Tuning a minibinder against a BlaI/MecI/CopY family regulator

The target is a BlaI/MecI/CopY family transcriptional regulator from Gammaproteobacteria.

Target sequence: MIDFMSLSDFELEVMQLFWVHKEASAPQIHKLIEQKRAVKYTTVKTIIDRLEKKHSLKRSRTEGRTIFYAPISEKQTVSTPLIKEFINKVFLGKSRPLAAHILEEEELTLEDIEYLETLLKERKKDLK

Starting binder sequence: GKSAAEKELEYFEKAVKRAAKPGADSDELYQEIGNVMDAAEKMSISELRLAIRKLNKGIRIMRKSKKKDKQDVIDDLEEALELVQDELKAKQ

Folding the sequences together gives this model.
């Protein structure tokens, strides 16, 4: 898949940590990434500042000297633009072929199908 | 009294000294490095010169310490120093 993301891979990695942890300080994010690979704290701080300027993160609170950040938008709001770019490039802007492809995927479980049915029911209500 | 920038630099100095002690972690210092980076854009020329002096002092303190992994902290202090120096250059 060609990467057409509006966020860099590193920016998305940081956002994924914020979605999982709901709220974190820059040192906390740095410590989490360091568990996987070497990275300078200042690099992580710069990425967080960039995400704040892009309105992907906000300062949620301050506890003493520590600044905490939280995502402004839920994970699905960021993933929707990424999926839209994929649909535009690969499926020429048409979501039906993507949906058909997902449903043809042999790895779908009964639980996955039941979940999709729930989403479809809710989406139908929103369209009316 | 003291400006917001001068208060940030005092917190930074104290955090460096605490982080340089045996057994201390770096979390407080990293937070204060980030706070200085945040403040730099709004610092005056005189405040930026003070920040450069405090960052250089912090690097010297960390070099003299027996802290394990001190080089990682020194690298981040040097990066913050470069940021502050770039801001000073931009305002001159």
């Amino acid at each position: 898949m060609i990467d057409f993301m509006s966020l860099s891979d590193f920016e998305l990695e940081v956002m994924q940590l914020f979605w999982v942890h709901k709220e974190a300080s820059a040192p906390q994010i740095h410590k989490l990434i360091e568990q996987k690979r070497a990275v300078k704290y200042t690099t992580v701080k710069t990425i967080i500042d960039r995400l704040e300027k892009k309105h992907s993160l906000k300062r949620s609170r301050t506890e003493g000297r520590t600044i905490f950040y939280a995502p402004i938008s839920e994970k699905q709001t960021v993933s929707t633009p990424l999926i839209k770019e994929f649909i535009n490039k690969v499926f020429l802007g048409k979501s039906r072929p993507l949906a058909a492809h997902i449903l043809e995927e042999e790895e779908l479980t009964l639980e996955d199908i039941e979940y999709l049915e729930t989403l479809l029911k809710e989406r139908k209500k929103d369209l009316k | 009294g003291k400006s917001a920038a001068e208060k940030e630099l005092e917190y930074f100095e104290k955090a460096v000294k605490r982080a340089a002690k045996p057994g201390a972690d770096s979390d407080e210092l990293y937070q204060e490095i980030g706070n200085v980076m945040d403040a730099a854009e709004k610092m005056s020329i005189s405040e930026l010169r003070l920040a450069i002096r405090k960052l250089n002092k912090g690097i010297r303190i960390m070099r003299k310490s027996k802290k394990k992994d001190k080089q990682d902290v020194i690298d981040d202090l040097e990066e913050a120093l470069e940021l502050v120096q770039d801001e000073l250059k931009a305002k001159q």

All structures and outcomes here come from computed predictions, not from measurements.

Round 1 makes the binder replacements D69N and E79D. Asp69, in a loop, has no lasting target contact, while Glu79 in helix 4 forms a salt bridge with the target's Lys40 and rests on its Thr42. The pair is predicted to improve binding and becomes the parent sequence. Asp79 keeps the bridge and adds a hydrogen bond to target Thr42, so the shorter acid probably fits better, though Asn69, still without contacts, may contribute.

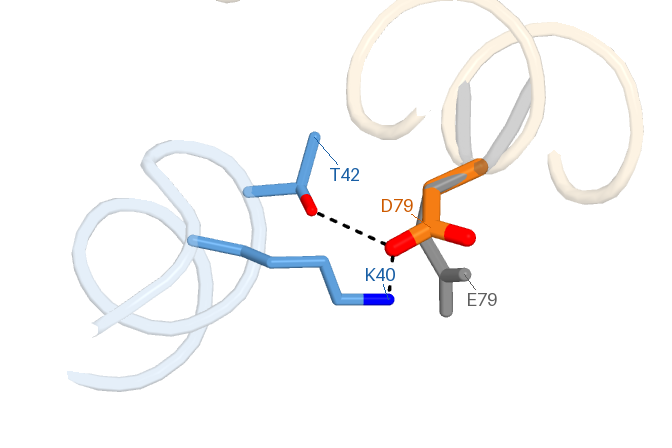
E79D beside target Lys40 and Thr42, with the old side chain gray, the new one orange and target residues blue. The close-ups each come from a single predicted structure, whose polar contacts are dashed; the description keeps to bonds found in a majority of the models.

Round 2 tries E32M and D38E in helix 2. Glu32 pairs with target Arg65, and Asp38 with target Lys45 and Arg59, near the like-charged Asp49. Binding is predicted to be severely impaired, and no reliable pose emerges. Methionine cannot form a salt bridge, and the longer glutamate may misplace its charge.

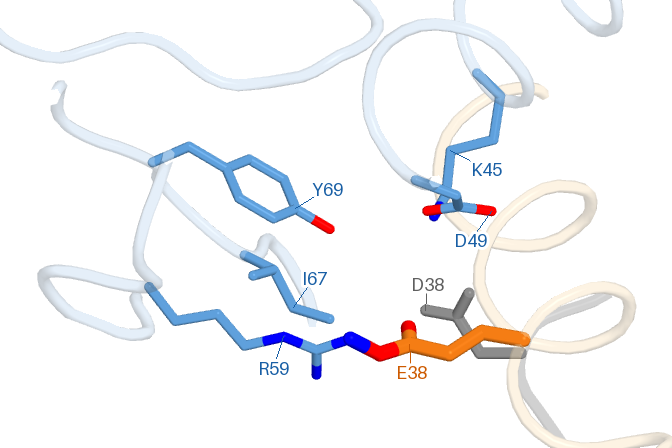
D38E with target Lys45, Asp49 and Arg59.

Round 3 combines Q31R, E32Q, N35K and N56K. Gln31 lies against target Pro27 and Thr66, Glu32 and Asn35 engage target Arg65 by salt bridge and backbone hydrogen bond respectively, and Asn56 has no regular partner. The set is predicted to impair binding greatly, leaving the pose uncertain. Added positive charge near an arginine is a likely cause.

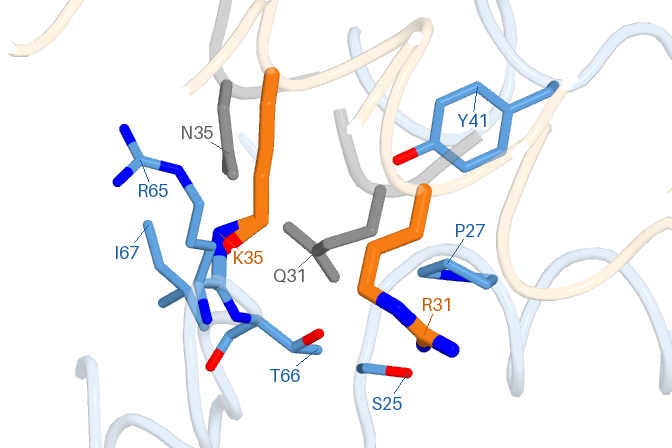
Q31R and N35K near target Pro27, Arg65 and Thr66.

In round 4 come Y11R, N35G, R63K and D79F. Tyr11 in helix 1 leans on target Arg65, Asn35 bonds to that residue's backbone, Arg63 has no lasting contact, and Asp79 holds target Lys40 and Thr42. Predicted binding is badly impaired, with no dependable placement. Neither glycine nor phenylalanine can reproduce the polar side-chain bonds it displaces.

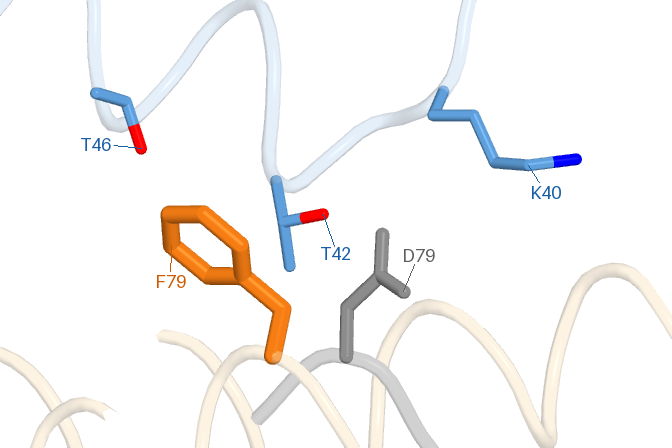
D79F among target Lys40, Thr42 and Thr46.

Round 5 introduces Y30W, Q31T, E32V and D76R. Tyr30 sits against target Pro27, His30 and Tyr41, with a backbone hydrogen bond involving the last. Gln31 touches target Pro27 and Thr66, and Glu32 pairs with target Arg65. Asp76 nestles against target Lys40, Tyr41 and Thr42, bonding to the backbone of the latter two and the threonine's side chain. These replacements are predicted to impair binding severely, and the pose is unresolved. Arginine is probably a poor substitute for a compact hydrogen-bond acceptor, though blame cannot be apportioned.

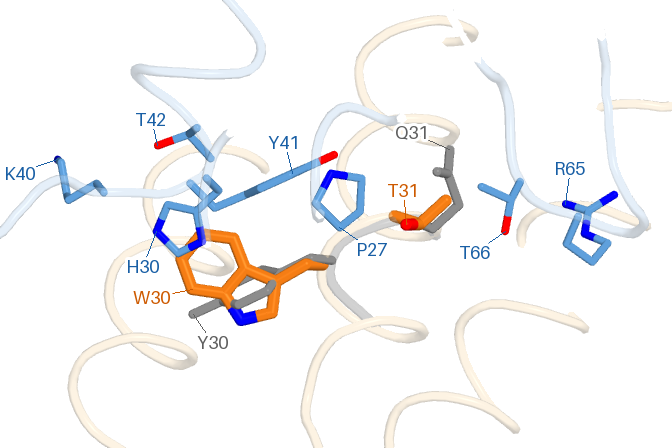
Y30W and Q31T superposed on the parent's pose, near target Pro27, His30, Tyr41 and Thr66.

Round 6 tests Y30M, E32D and G34V. Besides Tyr30's ring contacts and Glu32's salt bridge, this involves Gly34, which just grazes target Tyr41 and Lys45. A large impairment of binding is predicted, without a trustworthy pose. Valine may crowd a close approach between the chains, while the other replacements sacrifice an aromatic ring and some reach.

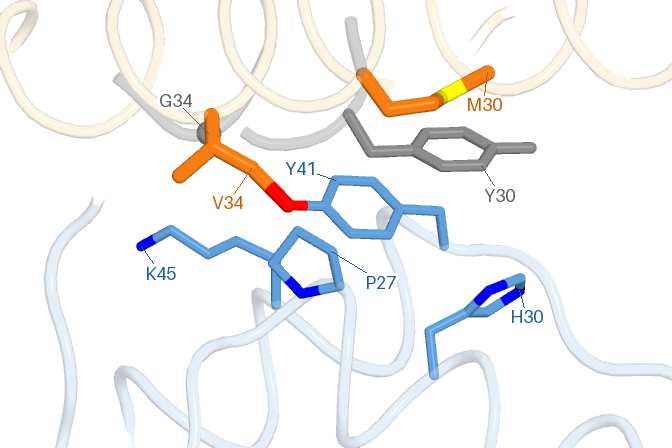
Y30M and G34V with target Pro27, His30, Tyr41 and Lys45.

Round 7 pairs Y11R with G34A, at the tyrosine on target Arg65 and the glycine skimming target Tyr41 and Lys45. Together they are predicted to impair binding sharply, and the binder finds no convincing position. Repulsion between arginines, crowding by the added methyl group, or both could be responsible.

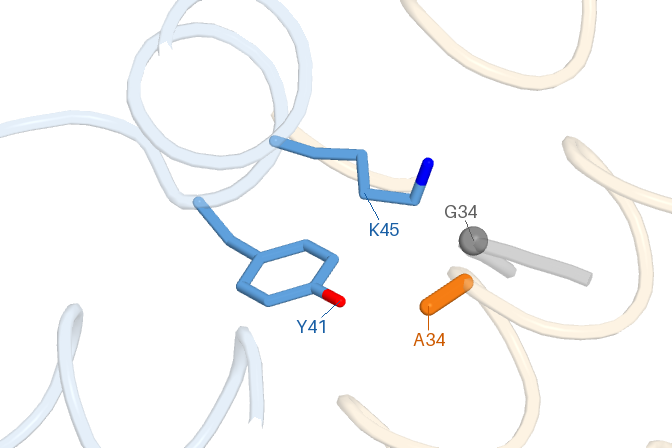
G34A beside target Tyr41 and Lys45.

Round 8 makes Y30N, D38T and D76E. On the target, Tyr30 meets Pro27, His30 and Tyr41, Asp38 pairs with Lys45 and Arg59, and Asp76 grips Lys40 through Thr42. The trio is predicted to impair binding. Glu76 preserves the aspartate's contacts, but Asn30 retains only target Tyr41, and Thr38 trades salt bridges for hydrogen bonds to target Lys45 and Asp49. Binder Gln31 shifts from target Pro27 to Arg65, and binder Ile33 leaves target Tyr41. These losses apparently outweigh a new bridge from binder Glu41 to target Lys53.

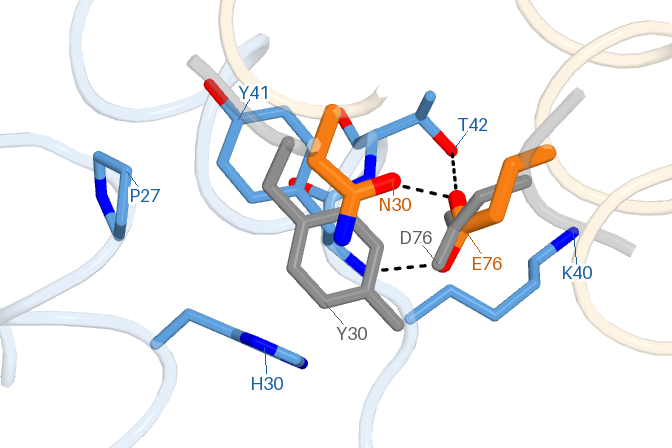
D76E and Y30N near target Pro27, His30, Lys40, Tyr41 and Thr42.

Round 9 brings D27F, Q31Y, E32Y and D79Y. Asp27, Glu32 and Asp79 form salt bridges with target Lys31, Arg65 and Lys40 respectively, and Gln31 touches target Pro27 and Thr66. Predicted binding is heavily impaired, and no pose can be trusted. Bulky rings probably suit this charged surface poorly.

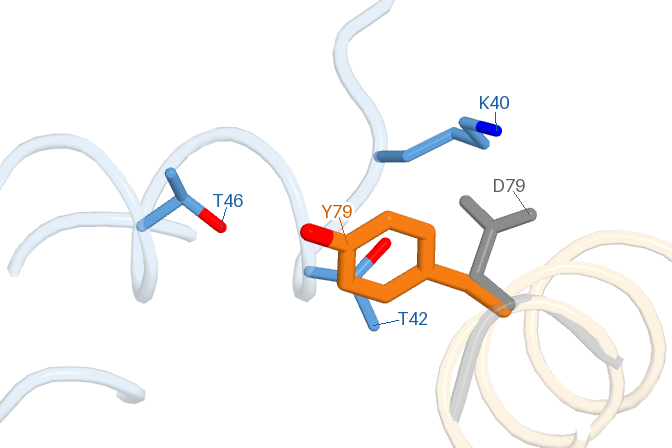
D79Y overlaid on the parent's pose, with target Lys40, Thr42 and Thr46.

Round 10 applies K7L, D72A and Q85K. Lys7 and Gln85 have no persistent target contacts, and Asp72 in helix 4 lies near the target's Glu34. This combination is predicted to improve binding and is adopted as the parent sequence. None of the new residues holds a target contact. Relief of repulsion between the acids is plausible, but is not tested alone.

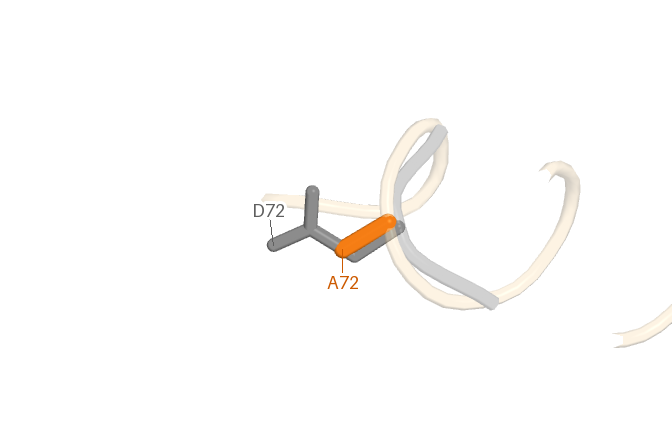
D72A, with no target residue near enough to draw.

Round 11 tries I33M, A72S and D79N. Ile33 rests on target Tyr41, Ala72 has no partner, and Asp79 engages target Lys40 and Thr42. Predicted binding is essentially unchanged, so the parent sequence stays. Met33 only brushes target Tyr41 and Thr42, and Ser72 stays free. Asn79 loses the salt bridge but still bonds to target Thr42, suggesting that this hydrogen bond matters more than the charge.

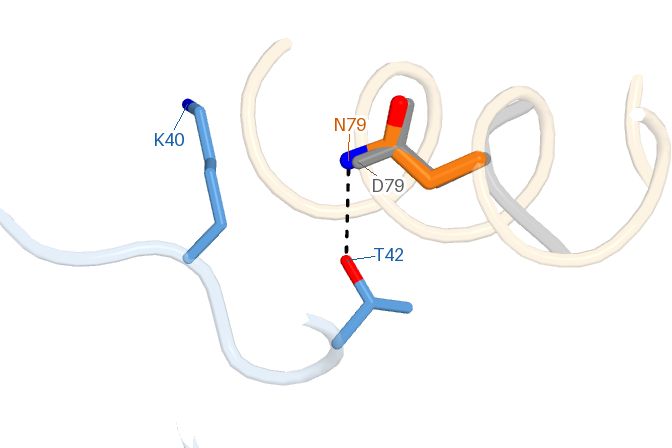
D79N with target Lys40 and Thr42.

Round 12 makes E32K and I33Q, where Glu32 pairs with target Arg65 and Ile33 lies on target Tyr41. The two are predicted to impair binding drastically, with no settled pose. Lysine presumably turns attraction into repulsion, while glutamine offers the ring less nonpolar surface.

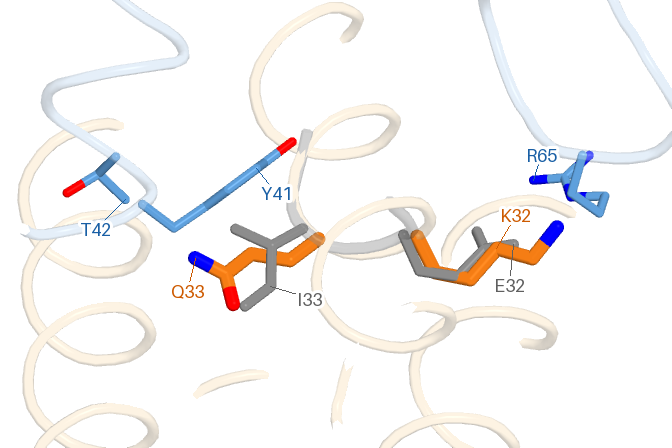
I33Q and E32K superposed on the parent's pose, near target Tyr41, Thr42 and Arg65.

Round 13 combines Q31D, G34A, K42S and D76Q. Gln31 touches target Pro27 and Thr66, Gly34 skims target Tyr41 and Lys45, binder Lys42 has no regular partner, and Asp76 bonds to target Tyr41 and Thr42. The prediction is for greatly impaired binding and an indeterminate pose. Crowding at binder position 34 and weaker hydrogen bonding at 76 are both candidates.

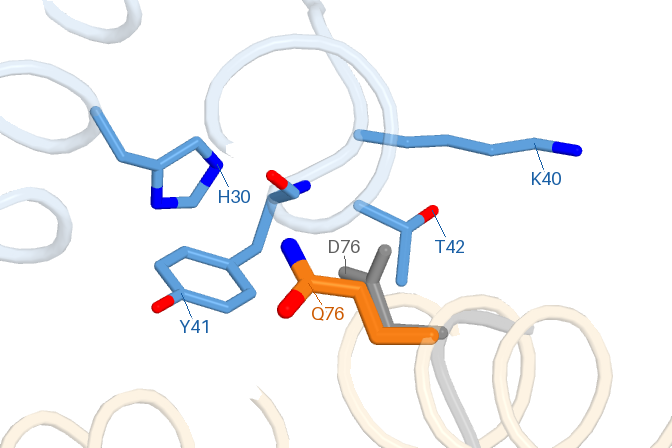
D76Q overlaid on the parent's pose, with target His30, Lys40, Tyr41 and Thr42.

Round 14 tests Y11R, N35G and D79Y. Tyr11 and Asn35 both contact target Arg65, while Asp79 holds target Lys40 and Thr42. Binding is predicted to be strongly impaired, and no reliable complex forms. Disturbing both contact patches at once may leave too little to orient the binder.

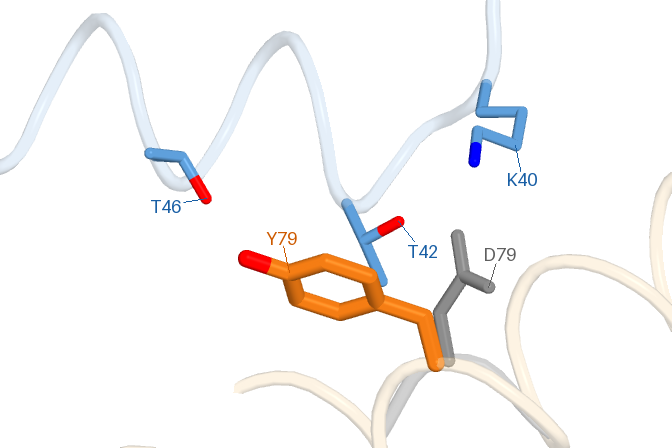
D79Y near target Lys40, Thr42 and Thr46.

Round 15 introduces Y11N, G34W and D76Q. Tyr11 leans on target Arg65, Gly34 grazes target Tyr41 and Lys45, and Asp76 bonds to target Tyr41 and Thr42. The variant is predicted to impair binding severely. Asn11 still touches target Arg65, and Trp34 reaches target Ala26, Tyr41, Lys45, Ile48 and Tyr69. However, Gln76 lacks the aspartate's hydrogen bonds, binder Tyr30 leaves target His30 and Tyr41, and binder Asp38 loses its bridge to target Lys45. The large ring may gain its contacts by prying others apart.

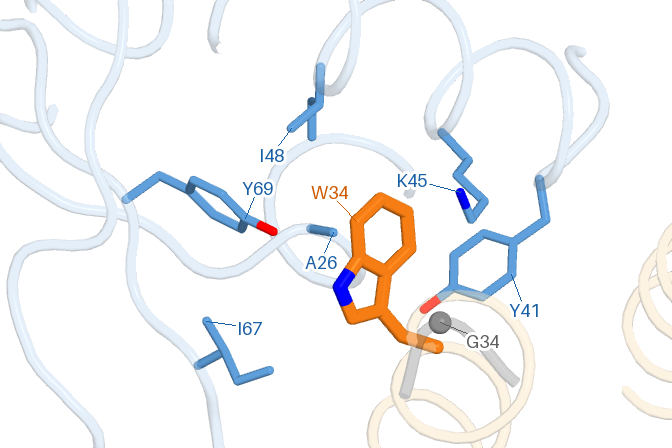
G34W among target Ala26, Tyr41, Lys45, Ile48 and Tyr69.

Round 16 makes E8K, Q31E and N35T. Glu8 in helix 1 pairs with target Arg65, Gln31 touches target Pro27 and Thr66, and Asn35 bonds to the arginine's backbone. Predicted binding is impaired by a wide margin. Glu31 keeps target Thr66 and bonds to the backbone of target Ile67, but Lys8 has no partner and Thr35 scarcely reaches target Arg65. A loosened hold on that arginine is the likely cost.

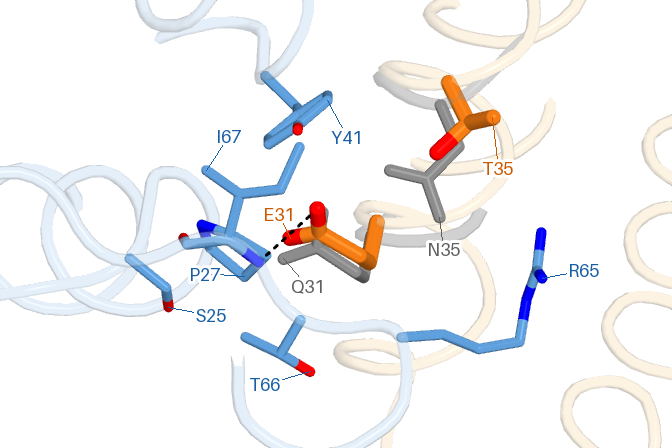
Q31E and N35T near target Pro27, Arg65, Thr66 and Ile67.

Round 17 takes just Y11R and N35G, at the residues touching target Arg65 and its backbone. They are predicted to impair binding greatly, leaving no credible pose. This pair therefore suffices without D79Y, probably because it strips contacts from the arginine while placing a like charge nearby.

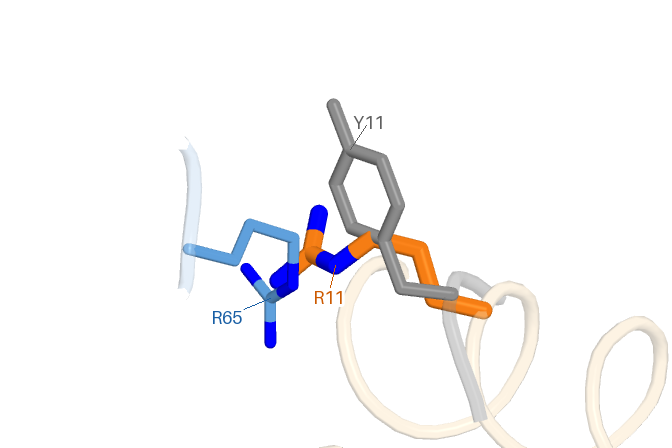
Y11R beside target Arg65.

Round 18 applies D27Q, K42D, E47D and K57Q. Asp27 in helix 2 forms a salt bridge with target Lys31, and the other three lack lasting target contacts. The set is predicted to improve binding and becomes the parent sequence. Gln27 gives up the bridge and settles against target Pro27, while the others remain unengaged. That packing, or a more negative charge toward a basic surface, may help, but the contacts offer no clear explanation.

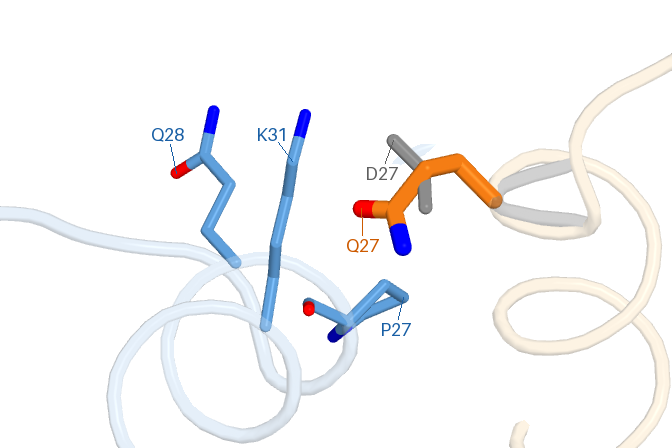
D27Q with target Pro27, Gln28 and Lys31.

Round 19 tries N35K, D76S and D79N. Asn35 bonds to the backbone of target Arg65, and both aspartates engage the target's Lys40 to Thr42 stretch. A severe impairment of binding is predicted, with the pose in doubt. Since Asn79 was tolerated in round 11, suspicion falls mainly on Lys35 near the arginine and on Ser76, which may be too short to sustain the hydrogen bonds.

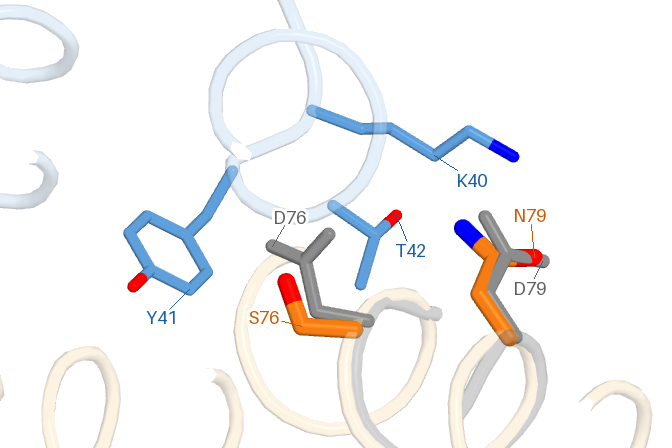
D79N and D76S superposed on the parent's pose, with target Lys40, Tyr41 and Thr42.

The best design is that of round 18, which also carries the replacements from rounds 1 and 10. It is predicted to bind far better than the starting design, with a confidently modelled interface.

Final binder sequence: GKSAAELELEYFEKAVKRAAKPGADSQELYQEIGNVMDAAEDMSISDLRLAIRKLNQGIRIMRKSKKKNKQAVIDDLEDALELVKDELKAKQ

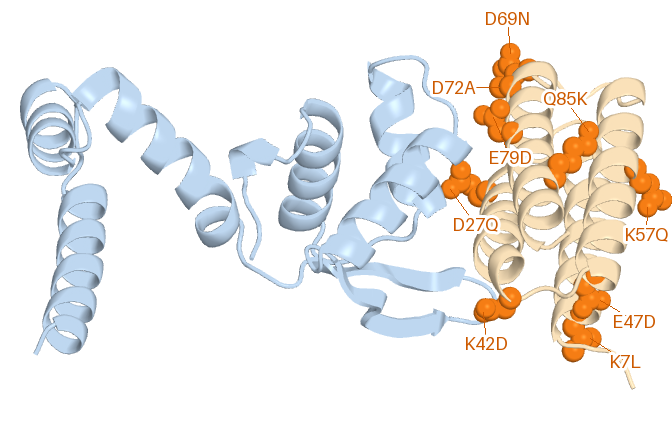
The final complex, with the target pale blue, the binder pale orange and side chains that differ from the start as orange spheres.

The predictions favor a binder that surrounds target Arg65 with acids at positions 8 and 32, a tyrosine at 11 and a backbone-bonding asparagine at 35. In helix 2 they favor aromatic Tyr30, nonpolar Ile33 and Gln27 and Gln31 over the target's Pro27, His30 and Tyr41 patch, Met37 against target Thr42 and Lys45, and Asp38 paired with target Lys45 and Arg59. In helix 4 they favor an acid at 76 bonding to target Tyr41 and Thr42, a short hydrogen-bonding residue at 79 and a neutral one at 72. They disfavor positive charge near target Arg65, any side chain at binder position 34 and aromatic rings at 79. Because every round changes several residues, these preferences remain inferences.